The target is a bacterial DUF2185 domain-containing protein.

Target sequence: MKKFFILGEQIKQLVPSDLGGCFITDRVAVDGQKIGYMYREEADRPEDSGWRFFSGDESQDYIDDLSHTGVYAVNTAANYDPDIIPYLDTPAPCMFEKVDGSHSYQKVESWS

Starting nanobody, numbered sequentially along the chain: EVQLVESGGGLVQAGGSLRLSCVASGITSLSAFMAWYRQPPGNERDWVATIMVSFKSYADSVKGRFTVSRDNAKNTLYLQMNSLEPEDTATYYCWDLPRKIWGQGTLVTVSS

Structure prediction before any mutation:
């Protein structure tokens, strides 16, 4: 059984619950790293927000092991890193990276 | 020390194809967050494509002609370039987004 970095009883309601579900890697949800990278893809189901959240230090081999990624409410991701909150209404598709030393993200494609 | 090494560049006629490769030394698996850039002669580096895990995004100028991919077994990032045009002439670089490391580059020359 995983030992989550933030216990469920410590989760606060920071964003509306109807934003849906997302994927978060264990680098965030278990190891407590902040969210350095995120993208939103078209979702197959209405309960899936399309958001996917990562610390940024994940190798491809790490992520290819699906046991390292879990399904969560978007509100849970906001508890792990509240810096994502202003970006959660961005429509798919989009890609963001956190700007070094700030609380802000920039779009990958728009910055290049 | 982590270093990125591109290969597969060369001279090709307009309408032709090339596949570029990027491998890393100093790590056993590439970052899940990689991009391709290119620098035309006498110009700034331009964004070409990003891959986050399996999510891909492309510059408008290459969409439909270029495909970014990876082969996890070979720990290699690829850029497949089809329907090449003289305007694609550039030095192509792979970019490790979290480490902020450029490769050495591989020259692609597209003749008319």
């Amino acid at each position: 059984m995983k030992k989550f970095f933030i216990l469920g009883e410590q989760i606060k309601q920071l964003v509306p619950s109807d934003l849906g579900g997302c994927f978060i890697t264990d680098r965030v949800a278990v190891d407590g790293q902040k969210i350095g990278y995120m993208y939103r893809e078209e979702a197959d189901r209405p309960e899936d927000s399309g958001w996917r959240f990562f610390s940024g230090d994940e190798s491809q081999d790490y992520i290819d092991d699906l046991s390292h990624t879990g399904v969560y409410a978007v509100n849970t991701a906001a508890n792990y890193d509240p810096d994502i909150i202003p970006y959660l209404d961005t429509p798919a598709p989009c890609m963001f990276e956190k700007v070094d030393g700030s609380h802000s993200y920039q779009k990958v494609e728009s910055w290049s | 020390e982590v270093q990125l090494v591109e290969s597969g560049g060369g001279l090709v006629q307009a309408g032709g194809s090339l596949r570029l490769s990027c491998v890393a030394s100093g790590i056993t698996s590439l970052s899940a967050f990689m991009a391709w850039y290119r620098q035309p002669p006498g110009n700034e580096r331009d964004w070409v494509a990003t891959i986050m895990v399996s999510f891909k995004s492309y510059a408008d100028s290459v969409k439909g002609r270029f495909t970014v991919s990876r082969d996890n077994a070979k720990n290699t990032l690829y850029l497949q370039m089809n329907s090449l045009e003289p305007e694609d002439t550039a030095t192509y670089y792979c970019w490790d987004l979290p480490r902020k490391i450029w490769g050495q580059g591989t020259l692609v020359t597209v003749s008319s």

Every verdict on binding here comes from a prediction, so structures and outcomes alike are computed rather than measured.

## Design 1

Q: What do L30M in the binder's CDR1 and F55V in its CDR2 do?

A: The modelled interaction gets stronger, and this design becomes the parent for further mutations. M30 keeps the backbone hydrogen bond to target Q60, which needs no particular side chain. V55 still lies against target Y39 and M95 but gives up the ring's contacts with E41 and P93, suggesting that those are dispensable. Either mutation could account for the gain.

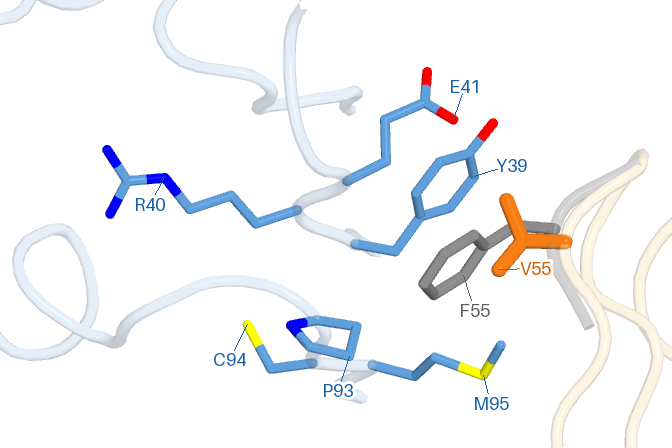
F55V near target Y39, E41, P93 and M95, with the old side chain gray, the new one orange and target residues blue. Here and below, any dashes link polar atoms that lie close in one sampled model; the discussion ignores those that don't recur across predictions.

## Design 2

Q: How does the new parent respond to S29R and L97I?

A: Its modelled interaction becomes much weaker, with no reliable placement on the target. In the parent, S29 hydrogen-bonds to target D61, and L97 in CDR3 rests on target Y37 and V108. Arginine's charge suits an aspartate, but its length may not suit serine's spot.

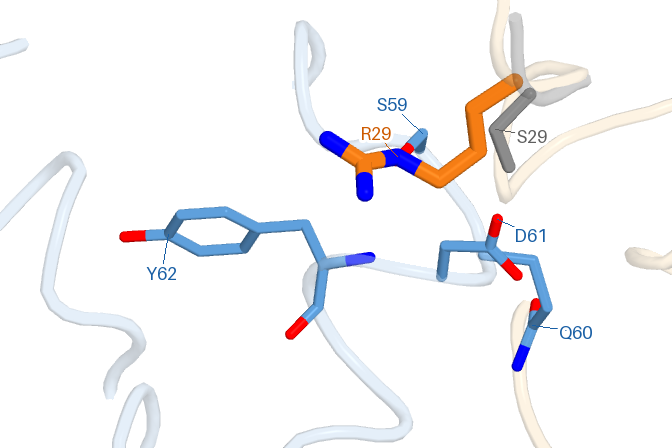
S29R laid onto the parent's pose, beside target Q60 and D61.

## Design 3

Q: What if CDR1 takes M30Y and F33M?

A: The predicted interaction weakens sharply. Y30 keeps the backbone bond to target Q60 and adds packing there. M33 reaches target Y37 and F54, as phenylalanine does, but misses G56, and binder S29 loses a hydrogen bond to target D61. A flat ring may fit this aromatic patch better than a flexible chain.

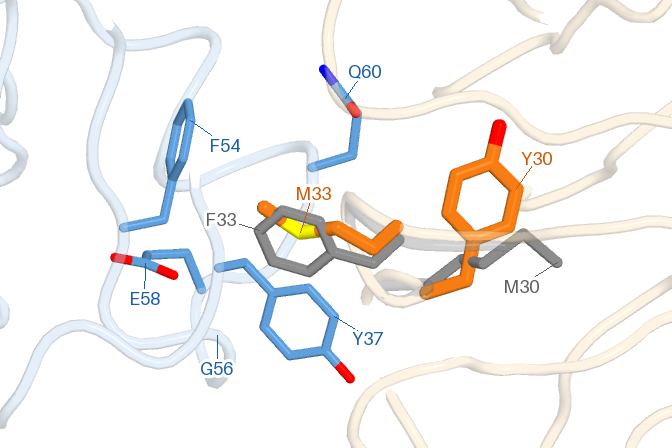
F33M and M30Y with target Y37, F54, G56 and Q60.

## Design 4

Q: What follows from M52W in CDR2 and P98R in CDR3?

A: A far weaker modelled interaction, without a dependable bound structure. The parent's M52 nestles among target Y37, Y39, M95 and V108, while its P98 meets target Y37 and G56. Both replacements are larger, so crowding is plausible.

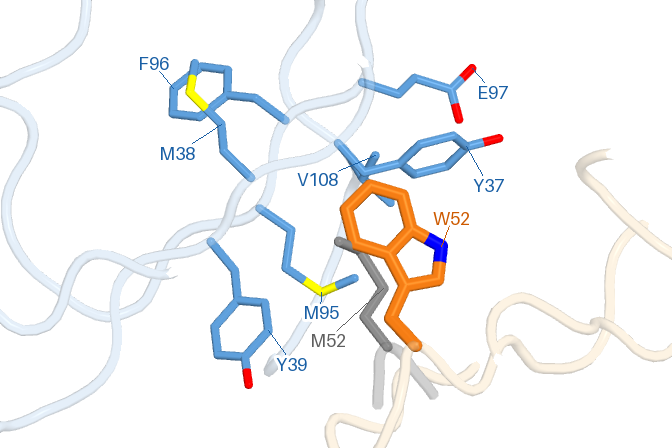
M52W among target Y37, Y39, M95 and V108.

## Design 5

Q: How do V55P and S57N, both in CDR2, fare?

A: The modelled interaction gets weaker. As in the parent, binder position 55 touches target Y39 and M95, and position 57 touches M95. The contacts do not explain the loss.

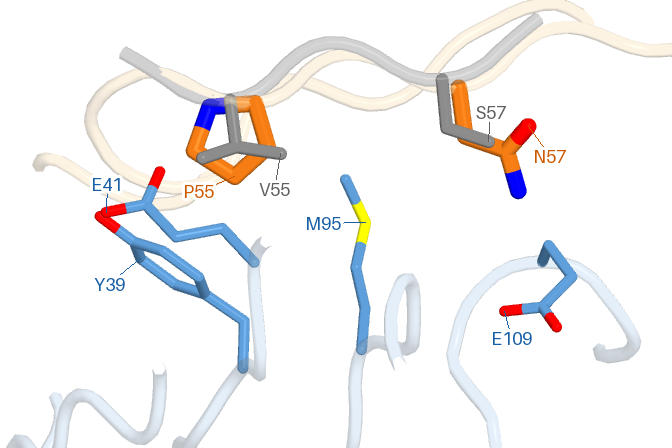
V55P and S57N near target Y39 and M95.

## Design 6

Q: What happens with M52V and P98Y?

A: The computed interaction is much weaker. The shorter V52 retains target Y39 and M95 but no longer reaches Y37 or V108. Y98 stays on target G56 and trades Y37 for D57. Both positions thus let go of target Y37, a likely cost.

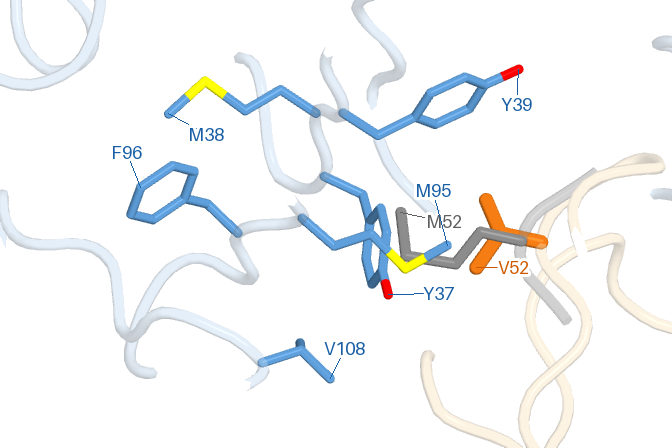
M52V with target Y37, Y39, M95 and V108.

## Design 7

Q: Suppose CDR1 carries S31E and F33Y. What then?

A: The modelled interaction weakens greatly, and the binder's position becomes uncertain. Its S31 only skims target E58, S59 and Q60, so glutamate there could be repelled by E58. Tyrosine keeps the ring of binder F33 but adds a hydroxyl that may be hard to bury.

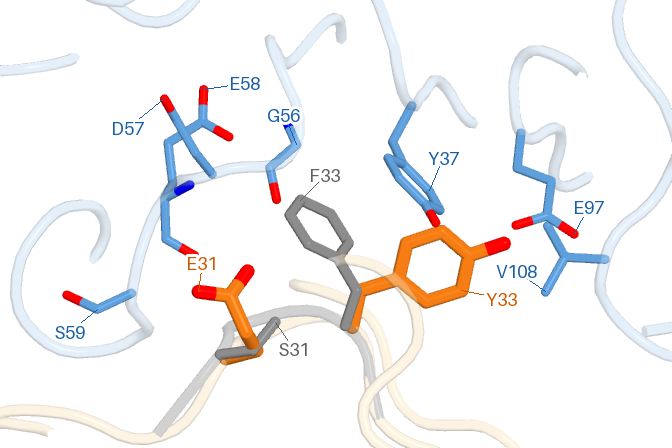
F33Y and S31E laid onto the parent's pose, near target Y37, G56 and E58.

## Design 8

Q: Where do M52I and V53T in CDR2 lead?

A: To a weaker predicted interaction. Like valine, I52 keeps target Y39 and M95 and loses Y37 and V108, hinting that methionine's unbranched reach matters. T53 holds target F54 and I63 but drops Y39, and brings a hydroxyl to a nonpolar patch.

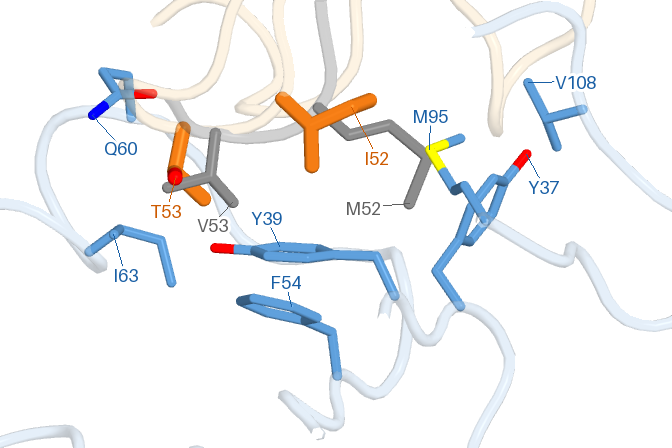
M52I and V53T with target Y37, Y39, F54, I63 and M95.

## Design 9

Q: What is the effect of S31N with V53K?

A: The modelled interaction gets much weaker. N31 turns a glancing contact into a hydrogen bond with the backbone of target G56. K53 loses target Y39 and lies on F54 and I63, where burying a charge may cost more than the new bond repays.

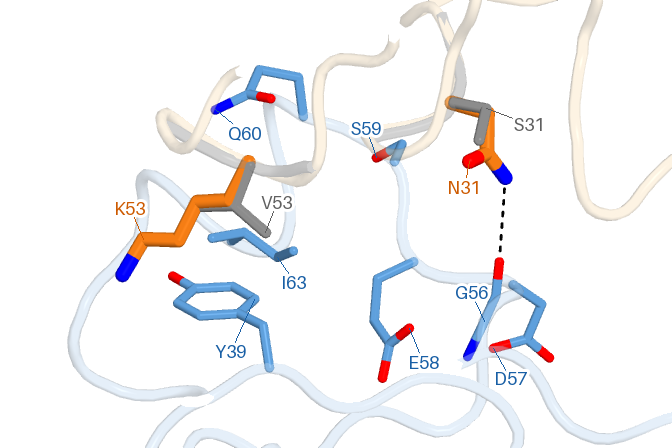
V53K and S31N near target Y39, G56 and I63.

## Design 10

Q: And K56T in CDR2 with P98S in CDR3?

A: Together they greatly weaken the computed interaction. Binder position 56 only brushes target M95 either way. S98 replaces proline's packing on target Y37 and G56 with a hydrogen bond to the G56 backbone, and binder L97 leaves target V108. The lost packing seems to outweigh the polar contact.

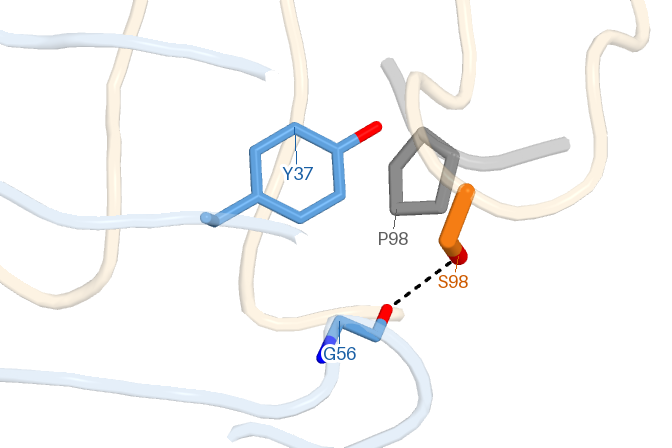
P98S beside target Y37 and G56.

## Design 11

Q: What happens with V53A and L97R?

A: The modelled interaction gets stronger, and both mutations pass into the parent. R97 loses leucine's backbone hydrogen bond to target Y37 but still lies along Y37 and V108, and forms salt bridges with target E97 and E109. Its nonpolar stem and charged tip appear suited to a hydrophobic patch edged with acids.

A53 keeps target F54 and I63 while releasing Y39. Elsewhere, binder N72 gains a hydrogen bond to target D61, and binder K100 a salt bridge to target D100. Neither mutation can be credited alone.

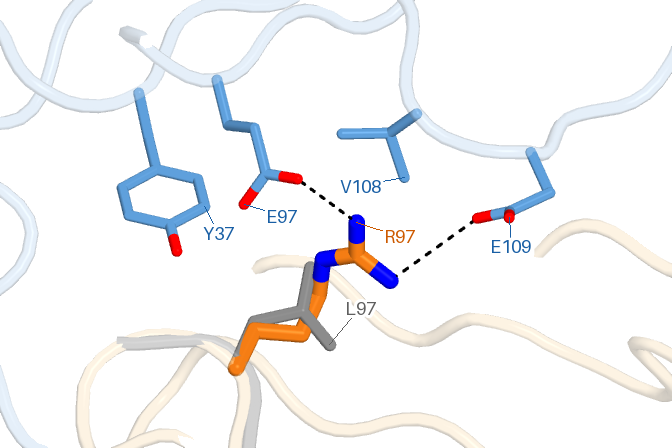
L97R with target Y37, E97, V108 and E109.

## Design 12

Q: How does this parent take S29D and S31R?

A: The predicted interaction becomes far weaker, and no trustworthy complex emerges. D29 would put a negative charge beside target D61, serine's hydrogen-bonding partner. R31 may be too bulky where serine just grazes target E58 through Q60.

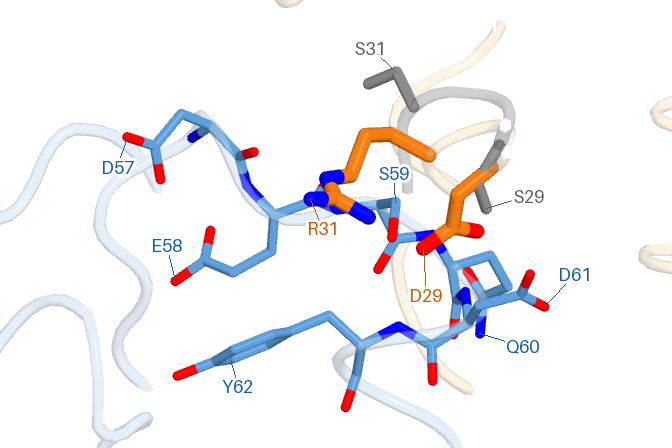
S31R and S29D laid onto the parent's pose, near target E58, Q60 and D61.

## Design 13

Q: What do F33A and R97K do?

A: They weaken the modelled interaction. A33 loses the ring's packing on target Y37 and F54 and scarcely reaches G56. K97, though still positive, makes neither arginine's salt bridges nor its packing, merely approaching target E97. Charge alone may be insufficient, though the missing ring confounds the comparison.

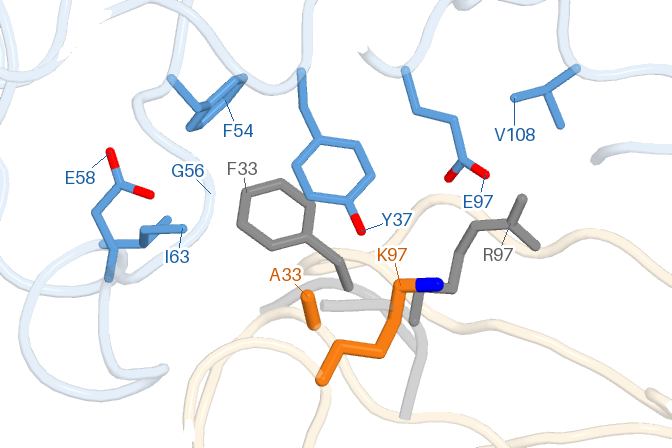
F33A and R97K with target Y37, F54, E97 and V108.

## Design 14

Q: What comes of A53L with P98H?

A: A much weaker computed interaction, with no convincing docking arrangement. Leucine is nonpolar like target F54 and I63 but may overfill alanine's space against them. Histidine removes the compact proline that sits on target Y37 and G56.

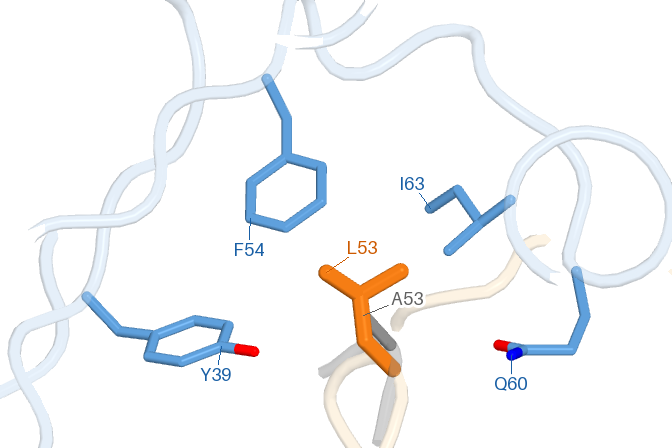
A53L laid onto the parent's pose, beside target F54 and I63.

## Design 15

Q: How about S29Y and F33K in CDR1?

A: The modelled interaction weakens steeply, leaving the binding geometry unresolved. A large ring replaces the serine bonded to target D61, and a charge replaces the ring against target Y37 and F54. Either could disrupt the fit.

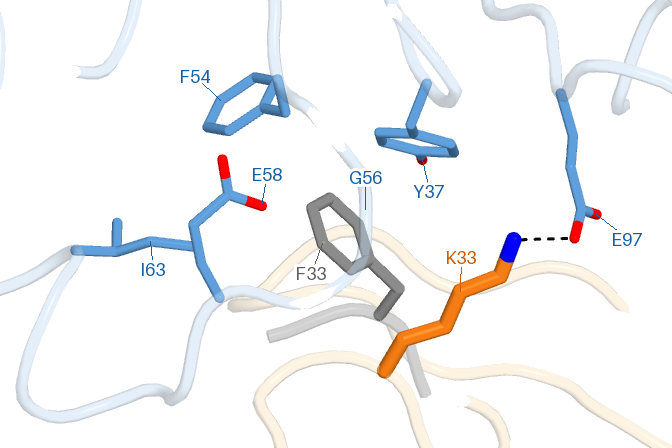
F33K near target Y37, F54 and G56.

## Design 16

Q: What if the binder receives S31Y and S54H?

A: Its predicted interaction is far weaker, and it cannot be placed reliably. In the parent, S31 lightly touches target E58 through Q60, and S54 target Y39. Such faint contacts explain little, though they need not mean there is room for rings.

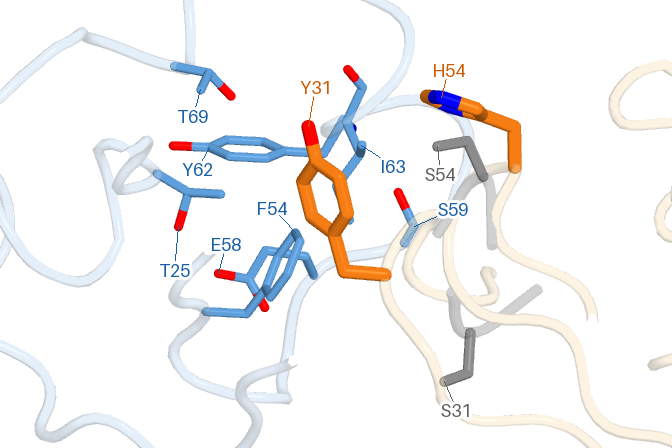
S31Y and S54H laid onto the parent's pose, near target F54, E58, S59 and I63.

## Design 17

Q: What if CDR2 receives K56N and S57T?

A: The modelled interaction strengthens, making this the parent. Binder position 56 has no lasting target contact before or after. In the outgoing parent, S57 touches target S110 and hydrogen-bonds to the E109 backbone. T57 gives up that bond and rests on S110 and W111, perhaps helped by its extra methyl group. Binder A53 also gains a backbone hydrogen bond to target Q60. The mutations' separate shares are unknown.

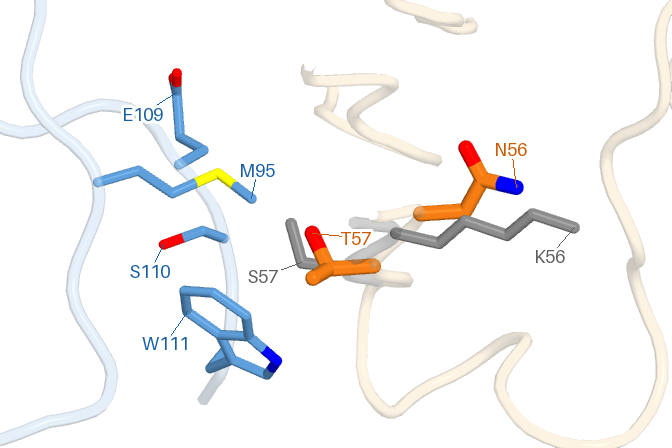
S57T and K56N with target E109, S110 and W111.

## Design 18

Q: How do T50Q and M52H in CDR2 play out?

A: The computed interaction gets much weaker. Q50 loses threonine's hydrogen bond to the backbone of target E109 and only grazes V108. H52 keeps target Y37 but loses Y39 and M95, suggesting that a rigid polar ring cannot follow this surface as methionine does.

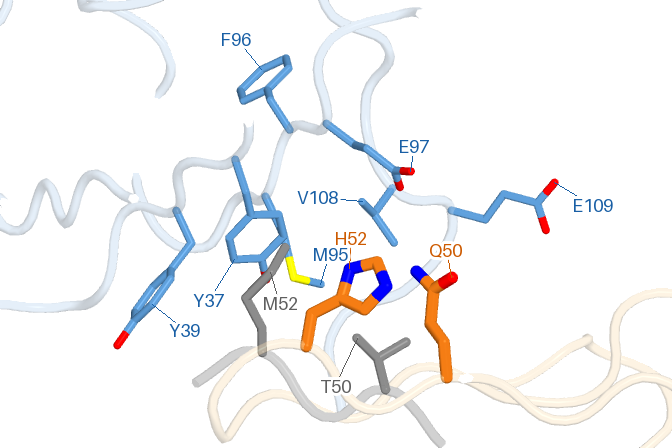
M52H and T50Q near target Y37, Y39, M95 and E109.

## Design 19

Q: What results from S31M and A53K?

A: A far weaker modelled interaction, with no credible bound orientation. Lysine again brings bulk and charge to the spot facing target F54 and I63. Methionine may also crowd the target loop around S59, which serine only skims.

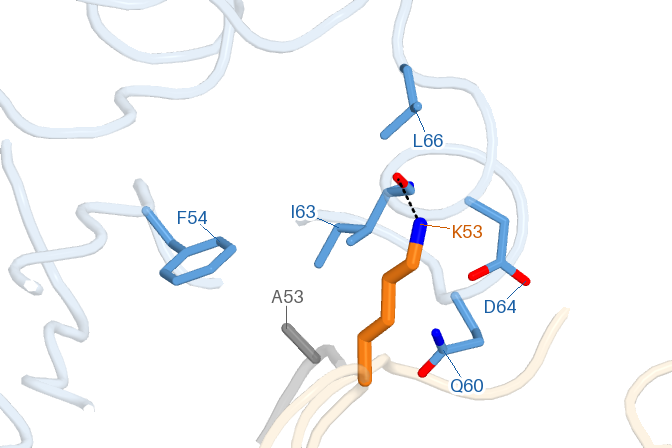
A53K beside target F54, Q60 and I63.

## The resulting binder

Design 17 is the best overall, with a much stronger modelled interaction than the starting nanobody. It carries L30M, V53A, F55V, K56N, S57T and L97R.

Final sequence: EVQLVESGGGLVQAGGSLRLSCVASGITSMSAFMAWYRQPPGNERDWVATIMASVNTYADSVKGRFTVSRDNAKNTLYLQMNSLEPEDTATYYCWDRPRKIWGQGTLVTVSS

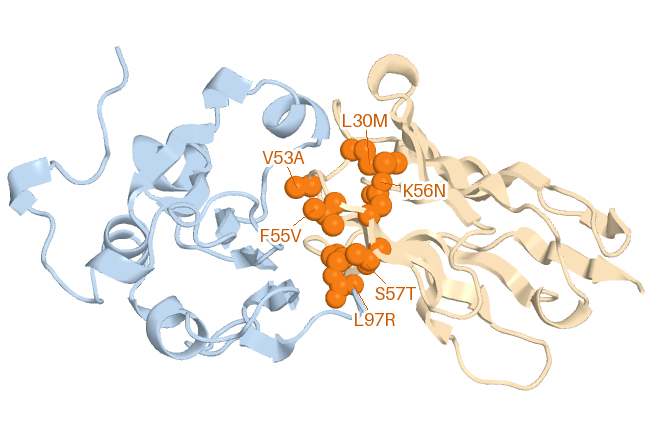
The whole final complex, with the target pale blue, the binder pale orange and side chains that differ from the start as orange spheres.

## What the target wants

Because the mutations come in pairs, preferences at single positions are inferences. The predictions favor a close nonpolar fit around target Y37, Y39, F54 and M95. The binder supplies it with a plain aromatic ring at 33, a flexible methionine at 52 and a compact proline at 98. Small side chains complete the surface: alanine at 53 against target F54 and I63, valine at 55 against target Y39, M95 and W111, and threonine at 57 against target S110 and W111.

At the acidic rim, the predictions favor binder R97, which combines packing with a salt bridge to target E97, and retain binder K100 opposite target D100. Hydrogen bonds link binder S29, R70 and N72 and the backbone at 30, 32 and 53 to the target stretch from E58 to D64. Binder T50 and the binder's own framework Y37 bond to target E109.

The predictions disfavor designs that enlarge binder S29 or S31, put bulk or polarity at 53, or replace F33, M52 or P98, even when a new hydrogen bond comes in exchange for the lost packing.